The target is a bacterial metal-binding protein. Its binding site spans helices, loops and a strand, and mixes aromatic and aliphatic side chains with charged ones.

Target sequence: MPDQLEKIKEIALDCGFSHTGILNVDTIKVRTEVRDACAVNKCGIYNKKWSCPPGCGTLDECEARIRKFKWGILVQTTGILEDSLDYETMEQTGKDHGQHMQAFAEKIRKLYPSSMVMGSGGCRICETCAFPDEPCRFPQEMNSSMEAYGLLVSDVCQDNKLPYYYGNGTLTYTGCVLLE

Starting minibinder, 73 residues: QNYNSKKIIYIHFRFGDEVEEVVVPKEDFLDGLALYIDEADSITVYYAGRVIGLSLRLRQQYKNQIEYQREHQ

The two are predicted to dock like this:
Amino acid sequence: MPDQLEKIKEIALDCGFSHTGILNVDTIKVRTEVRDACAVNKCGIYNKKWSCPPGCGTLDECEARIRKFKWGILVQTTGILEDSLDYETMEQTGKDHGQHMQAFAEKIRKLYPSSMVMGSGGCRICETCAFPDEPCRFPQEMNSSMEAYGLLVSDVCQDNKLPYYYGNGTLTYTGCVLLE
Amino acid sequence: QNYNSKKIIYIHFRFGDEVEEVVVPKEDFLDGLALYIDEADSITVYYAGRVIGLSLRLRQQYKNQIEYQREHQ
């Protein structure tokens, strides 16, 4: 697996990501405080989508899914902002990241059918999620965020020698794939 | 209050059921945000007619900007 990880990083760059890194799953720490912070944000999608808590499972269940893997790839999309309030660029960078993640996930799932993909926000496939009354309509394409799984993205990046922040005037979205 | 202003930023910091409003000129936005960014349960920014609730990721991005500014000033 480690020998193929550099080739997979090249596939990610071809999908439009700005930066990539190797993710050693052993470095991942699942944090109750991240899950708790998610629950406090009342205006979000908590308890409204299969991709989000509690629909995505308990923190222990989320950790168990992650621990089935050894290696993965971190992927990042960096936008250049005019200032700290350039929300138009922030929104566009997020959309670009989502498009890169979709393209990358499609390629990865063909190569690694048992792969796991974690994005930067709640699932946006359906206009109205089937949660809770019906099963997810697109279980092969549905992705939770790293935060939904209790991951502090800055720590994950730092612990894998990938910057989380690229300096003044930038904003970076981070996602990952876990490979079997 | 003029939430459509491009010169004045209104920041709402939520602490349980209470909300603290901080009002700053645009150029002082990061200083205003730094007052309670670590303590507040949630943060909403009103700027140029937009109402932006800070996600966990955006809050962390602003914390990085605040730290960078202080280290390079």

The binder's strands and first helix meet the target around Ser84, Leu85 and Tyr87, while its second helix runs past target Tyr164, Tyr165 and Leu171. However plausible, all structures and binding effects described here are computed predictions, not measurements.

## Variant 1: K26S+Q61R

Binder Lys26, in a loop, forms a salt bridge with target Asp83 and touches Leu85. Gln61, in the binder's second helix, contacts target Leu171 and hydrogen-bonds to the Thr172 backbone. By the model, the variant is far less likely to bind than the starting design. No reliable pose emerges; the missing charge pair or the bulkier arginine could be responsible.

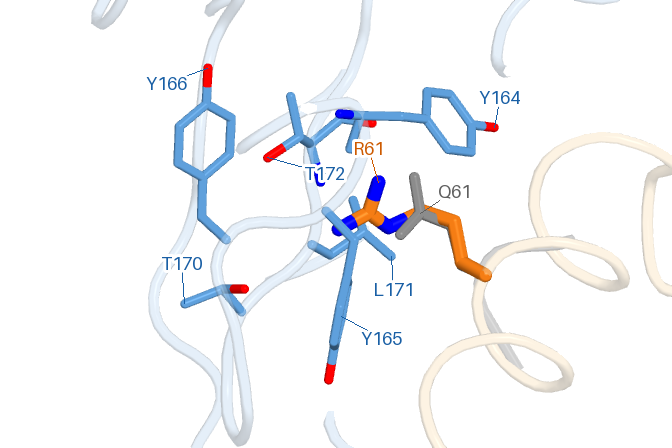
Q61R, overlaid on the earlier pose, with the old side chain gray, the new one orange and target residues, including Leu171 and Thr172, blue. The close-ups each come from a single predicted structure, whose polar contacts are dashed; the text follows the consensus of the predictions, so the two can differ.

## Variant 2: I52D+Y62E

Binder Ile52, on the fourth strand, rests against target Tyr87, and Tyr62, in the second helix, hydrogen-bonds to that residue and to the target's Ser84 backbone. The pair is predicted to be severely damaging. The model cannot place the binder confidently, perhaps because carboxylates are costly to bury beside an aromatic ring.

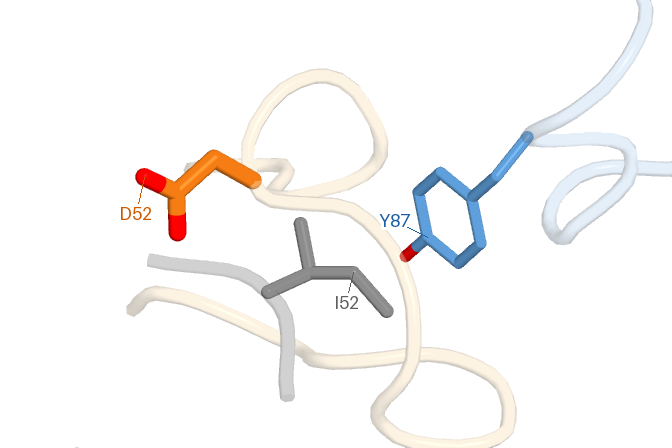
I52D beside target Tyr87, overlaid on the earlier pose.

## Variant 3: L56I+Y62V

In the binder's second helix, Leu56 touches target Ala37, and Tyr62 links target Ser84 and Tyr87. These mutations are expected to reduce affinity sharply. The pose is uncertain, but valine cannot reproduce tyrosine's hydrogen bonds, and both β-branched replacements may weaken the helix.

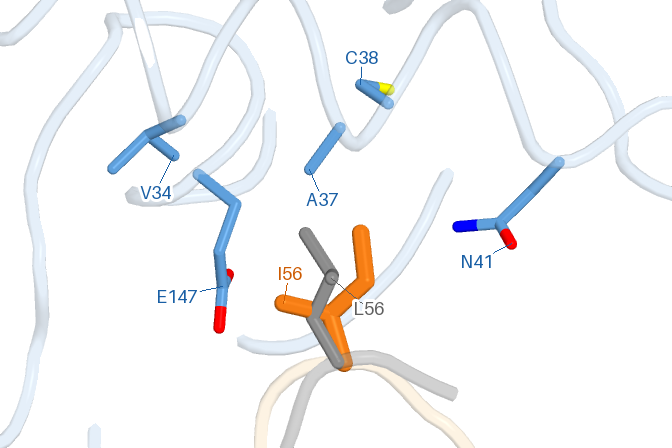
L56I near target Val34 and Ala37, overlaid on the earlier pose.

## Variant 4: I52V+N64A

Both mutations shorten binder side chains: Ile52, against target Tyr87, and second-helix Asn64, against target Tyr165. The combination is predicted to be highly advantageous and becomes the best design so far. Val52 retains its contact, while Ala64 touches both target Tyr164 and Tyr165. A small, helix-favoring alanine may let the helix settle against these rings, although neither mutation is tested alone.

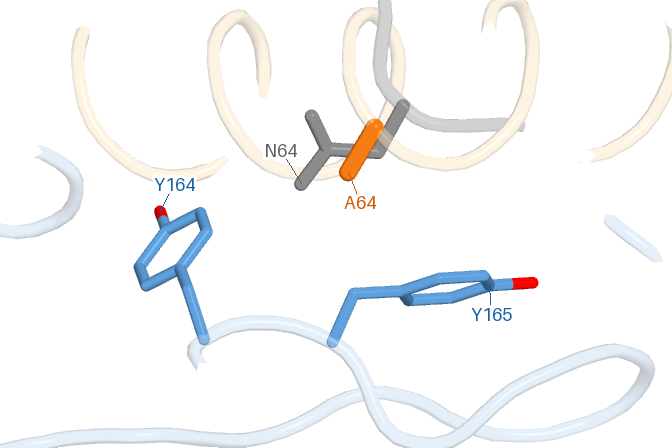
N64A beside target Tyr164 and Tyr165.

## Variant 5: Q65A

Binder Gln65, in the second helix, hydrogen-bonds to target Ser84 and lies against Tyr165. Alanine is expected to enhance affinity and is carried forward. It keeps only the Tyr165 contact, but binder Leu58 now reaches target Tyr87 and Met90, and binder Gln61 packs against target Thr172. Closer packing nearby probably outweighs the lost interactions.

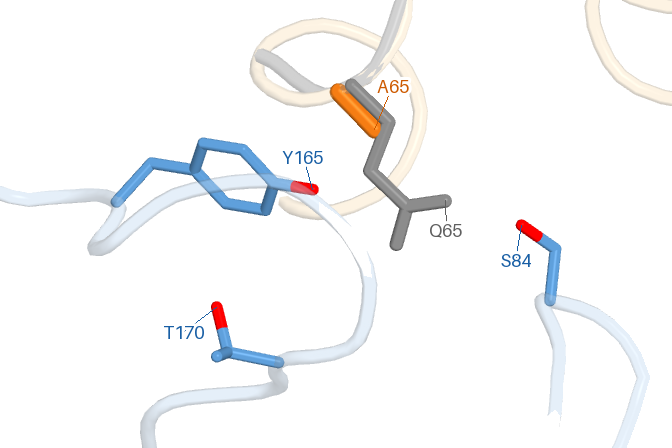
Q65A with target Ser84, Tyr165 and Thr170.

## Variant 6: R57F+Q60E

In the binder's second helix, Arg57 forms a salt bridge with target Glu147 and hydrogen-bonds to the target backbone, while Gln60 touches target Leu152 and Tyr164. The model finds the variant more likely to bind, and both mutations are kept. Phe57 lies against target Leu171, Thr172 and Tyr173; Glu60 keeps its neighbors and adds a hydrogen bond to target Ser154. Nonpolar burial along the strand, the new bond or both may repay the lost salt bridge.

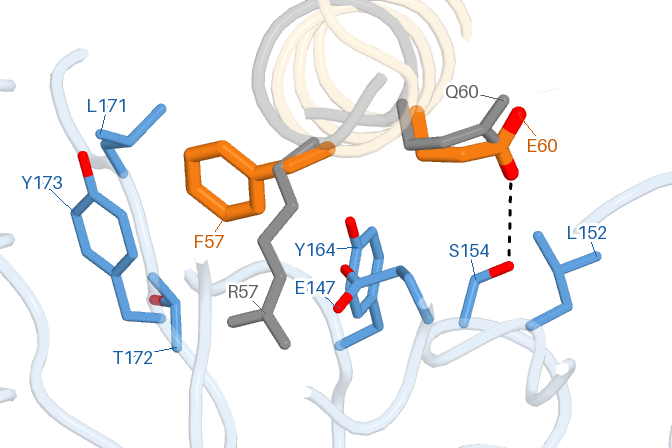
R57F+Q60E with target Glu147, Ser154, Leu171 and Tyr173.

## Variant 7: Y62F+A64S

Binder Tyr62, hydrogen-bonded to target Ser84 and Tyr87, loses its hydroxyl, while Ala64, against target Tyr164 and Tyr165, gains one. Relative to the best design so far, this is predicted to be damaging. Phe62 still touches target Ser84 and Met90 but makes neither bond, and Ser64 loses target Tyr164. Either loss could explain the decline.

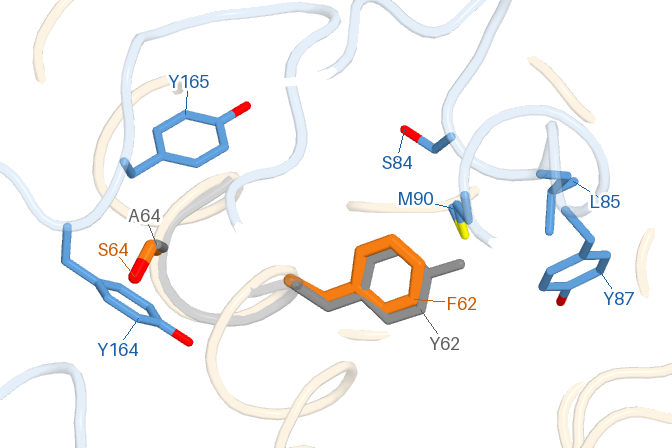
Y62F+A64S with target Ser84, Tyr87, Tyr164 and Tyr165.

## Variant 8: F29L+V45W

Phe29, in the binder's first helix, contacts target Ser84 and Leu85; Val45, on its third strand, only grazes target Leu85 and Tyr87. The mutations are predicted to be tolerated, without gain, and are not kept. Leu29 preserves both contacts and Trp45 reaches target Leu85. The added packing may be offset by binder Tyr62 losing its bond to target Tyr87.

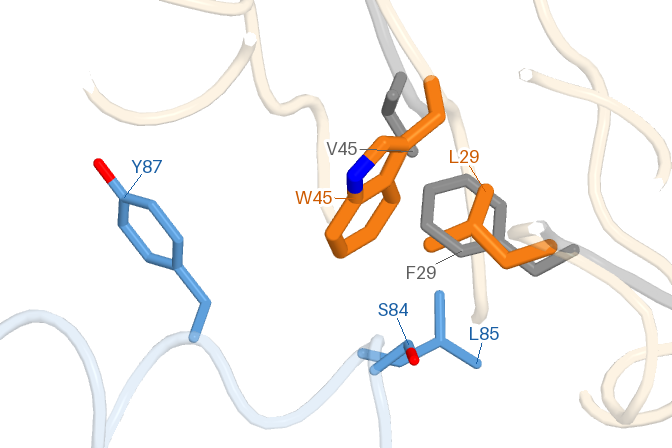
F29L+V45W with target Ser84, Leu85 and Tyr87.

## Variant 9: I43V

Binder Ile43, on the third strand, makes marginal contact with target Lys42. Expected affinity is essentially unchanged, and isoleucine stays. Valine has no persistent target contact, which suggests that the deleted methyl group contributes little.

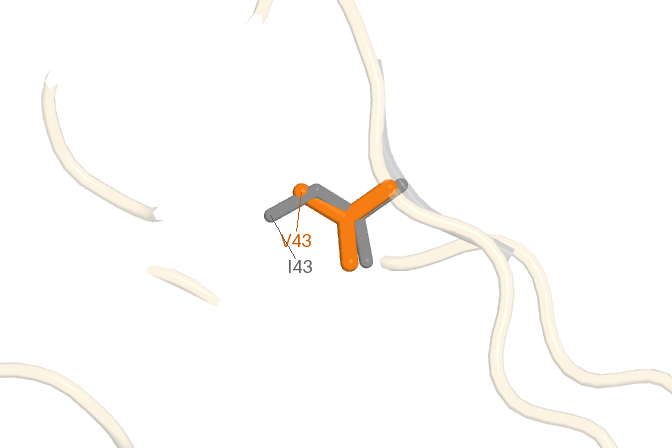
I43V, with no target residue near enough to draw.

## Variant 10: F15I+S55D

Binder Phe15, on the first strand, has no lasting target contact, and loop residue Ser55 just brushes target Lys42. By the model, the variant is about as likely to bind as the best design so far, which stands. Asp55 now contacts that lysine, but without a salt bridge, possibly explaining why the complementary charge adds little.

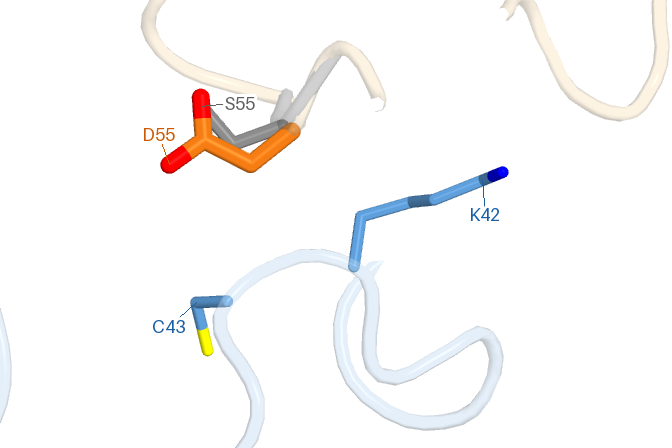
S55D near target Lys42 and Cys43.

## Variant 11: I43E+A64I

Binder Ile43 lies at the edge of the site near target Lys42, while Ala64 sits against target Tyr164 and Tyr165. A large reduction in affinity is expected. With no dependable pose, the cause is uncertain: isoleucine may crowd the tyrosines, or glutamate may destabilize the binder's sheet.

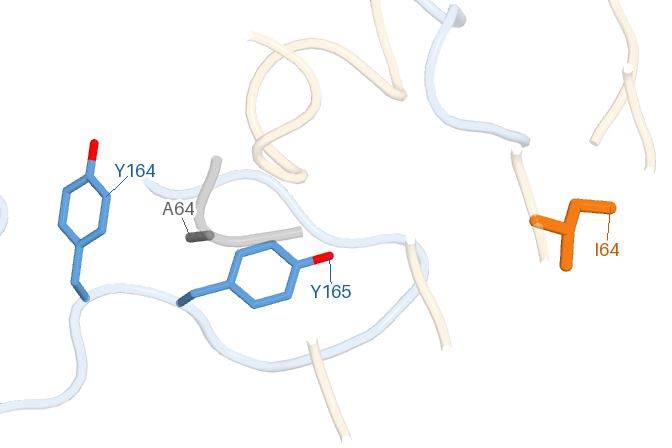
A64I beside target Tyr164 and Tyr165, overlaid on the earlier pose.

## Variant 12: V45A+E60K

Binder Val45 scarcely meets the target, whereas Glu60 contacts target Leu152 and Tyr164 and bonds to Ser154. The model makes this variant much less likely to bind. The binder shifts, Ala45 has no stable contact, and Lys60 only skims target Glu147 and Tyr164. Charge reversal plausibly disrupts this patch, though alanine could also loosen the binder's core.

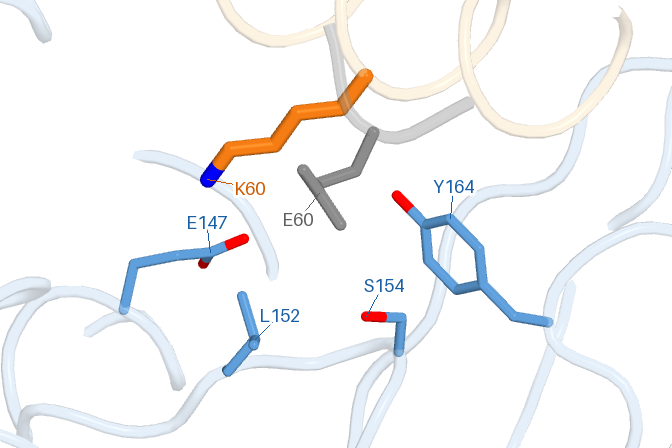
E60K with target Glu147, Leu152, Ser154 and Tyr164.

## Variant 13: Y47W

Binder Tyr47, on the third strand, leans on target Leu85. Tryptophan is predicted to be tolerated but no better, and is not adopted. It touches the same leucine while some contacts elsewhere lapse, so the larger ring appears to offer no net benefit.

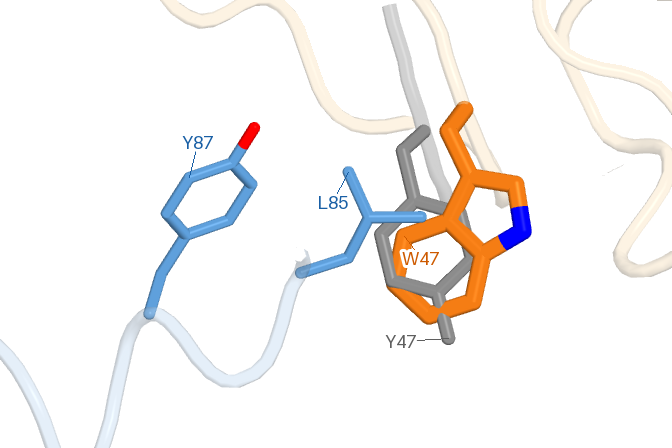
Y47W near target Leu85 and Tyr87.

## Variant 14: L30V+F57Y

Binder Leu30, in the first helix, touches target Ser84, and Phe57 covers target Leu171 to Tyr173. Together the mutations are expected to reduce affinity greatly. Tyr57 adds hydrogen bonds to the backbone of target Thr172 and Tyr173, yet Val30 hardly reaches its serine and binder Glu60 loses its bond to target Ser154. Accommodating the hydroxyl may cost more than its bonds return, or valine may disturb the first helix.

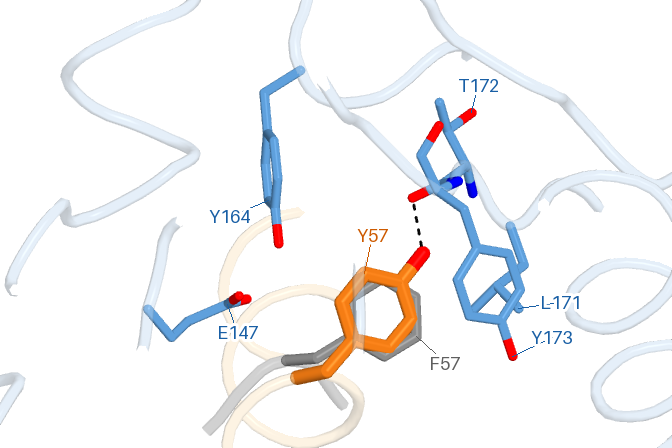
F57Y with target Leu171, Thr172 and Tyr173.

## Variant 15: Y47L+Y68T

Binder Tyr47 contacts target Leu85, and Tyr68, late in the second helix, spans target Tyr165, Gly167 and Asn168. Binding becomes less likely, by the model. Leu47 keeps its contact, but Thr68 reaches only target Tyr165. Reduced coverage of this loop is a likely cause, though not isolated here.

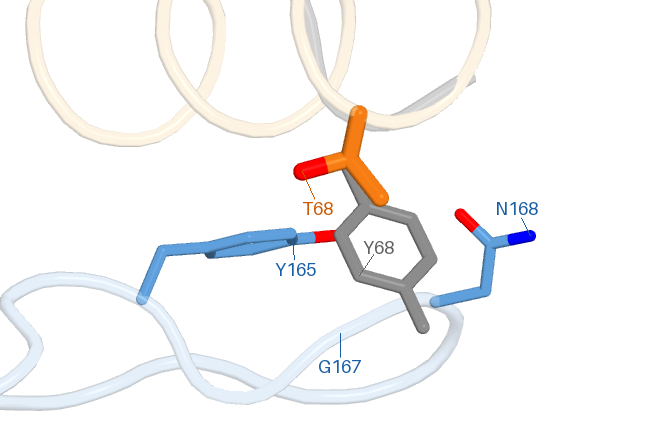
Y68T with target Tyr165, Gly167 and Asn168.

## Variant 16: E60L+Y62G

Binder Glu60 hydrogen-bonds to target Ser154, and binder Tyr62 to target Ser84 and Tyr87. Replacing both is predicted to be very damaging. The binder moves; Leu60 still touches target Leu152 and Tyr164 but lacks the bond, and Gly62 makes no lasting contact. Lost anchoring and a more flexible helix may both contribute.

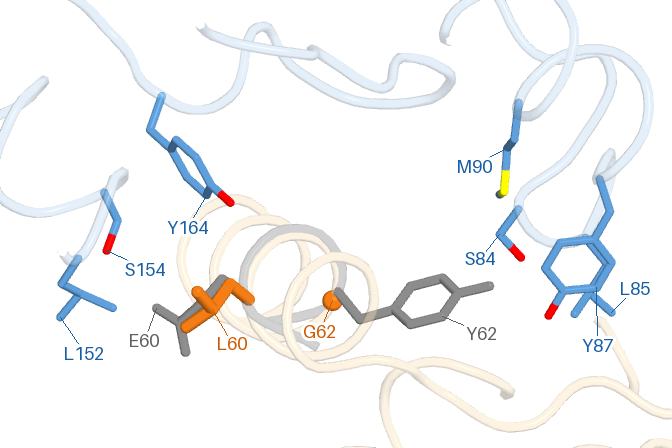
E60L+Y62G with target Ser84, Tyr87, Ser154 and Tyr164.

## Final design and target preferences

The best design overall carries I52V+R57F+Q60E+N64A+Q65A. Its interface is confidently modelled, and it is predicted to be far more likely to bind than the starting design.

Final sequence: QNYNSKKIIYIHFRFGDEVEEVVVPKEDFLDGLALYIDEADSITVYYAGRVVGLSLFLREQYKAAIEYQREHQ

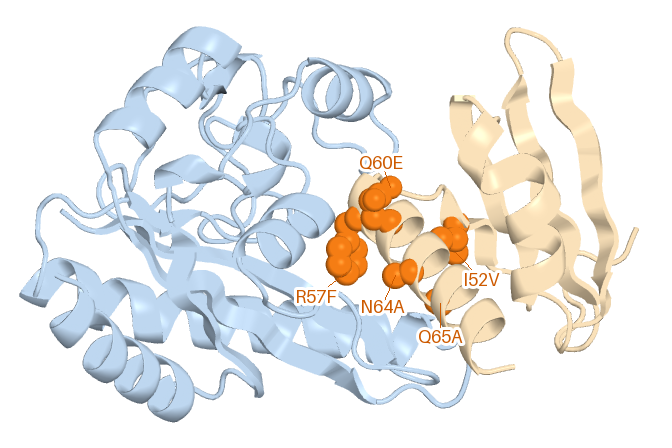
The final complex, with the target pale blue, the binder pale orange and side chains that differ from the start as orange spheres.

The predictions favor an interface carried largely by the binder's second helix. Along it, they prefer a nonpolar ring at position 57 against target Leu171 to Tyr173, glutamate at 60 bonding to target Ser154, and tyrosine at 62 linking target Ser84 and Tyr87. Alanines suit positions 64 and 65 beside target Tyr165, and a large aromatic at 68 covers the adjoining loop. Binder Leu56 and Leu58 add packing, and Gln61 bonds to the target backbone. Around target Leu85 and Tyr87, hydrophobic residues at binder positions 29, 47 and 52 appear sufficient, flanked by salt bridges from binder Lys26 and Arg50 to target Asp83 and Glu91; tryptophans there bring no predicted gain.

Because most mutations come in pairs, what to avoid at each position is an inference. The predictions disfavor replacing binder Tyr62, enlarging Ala64, shortening Tyr68, placing acids at 43 or 52 or bases at 60 or 61, and adding hydrogen bonds at the expense of close packing.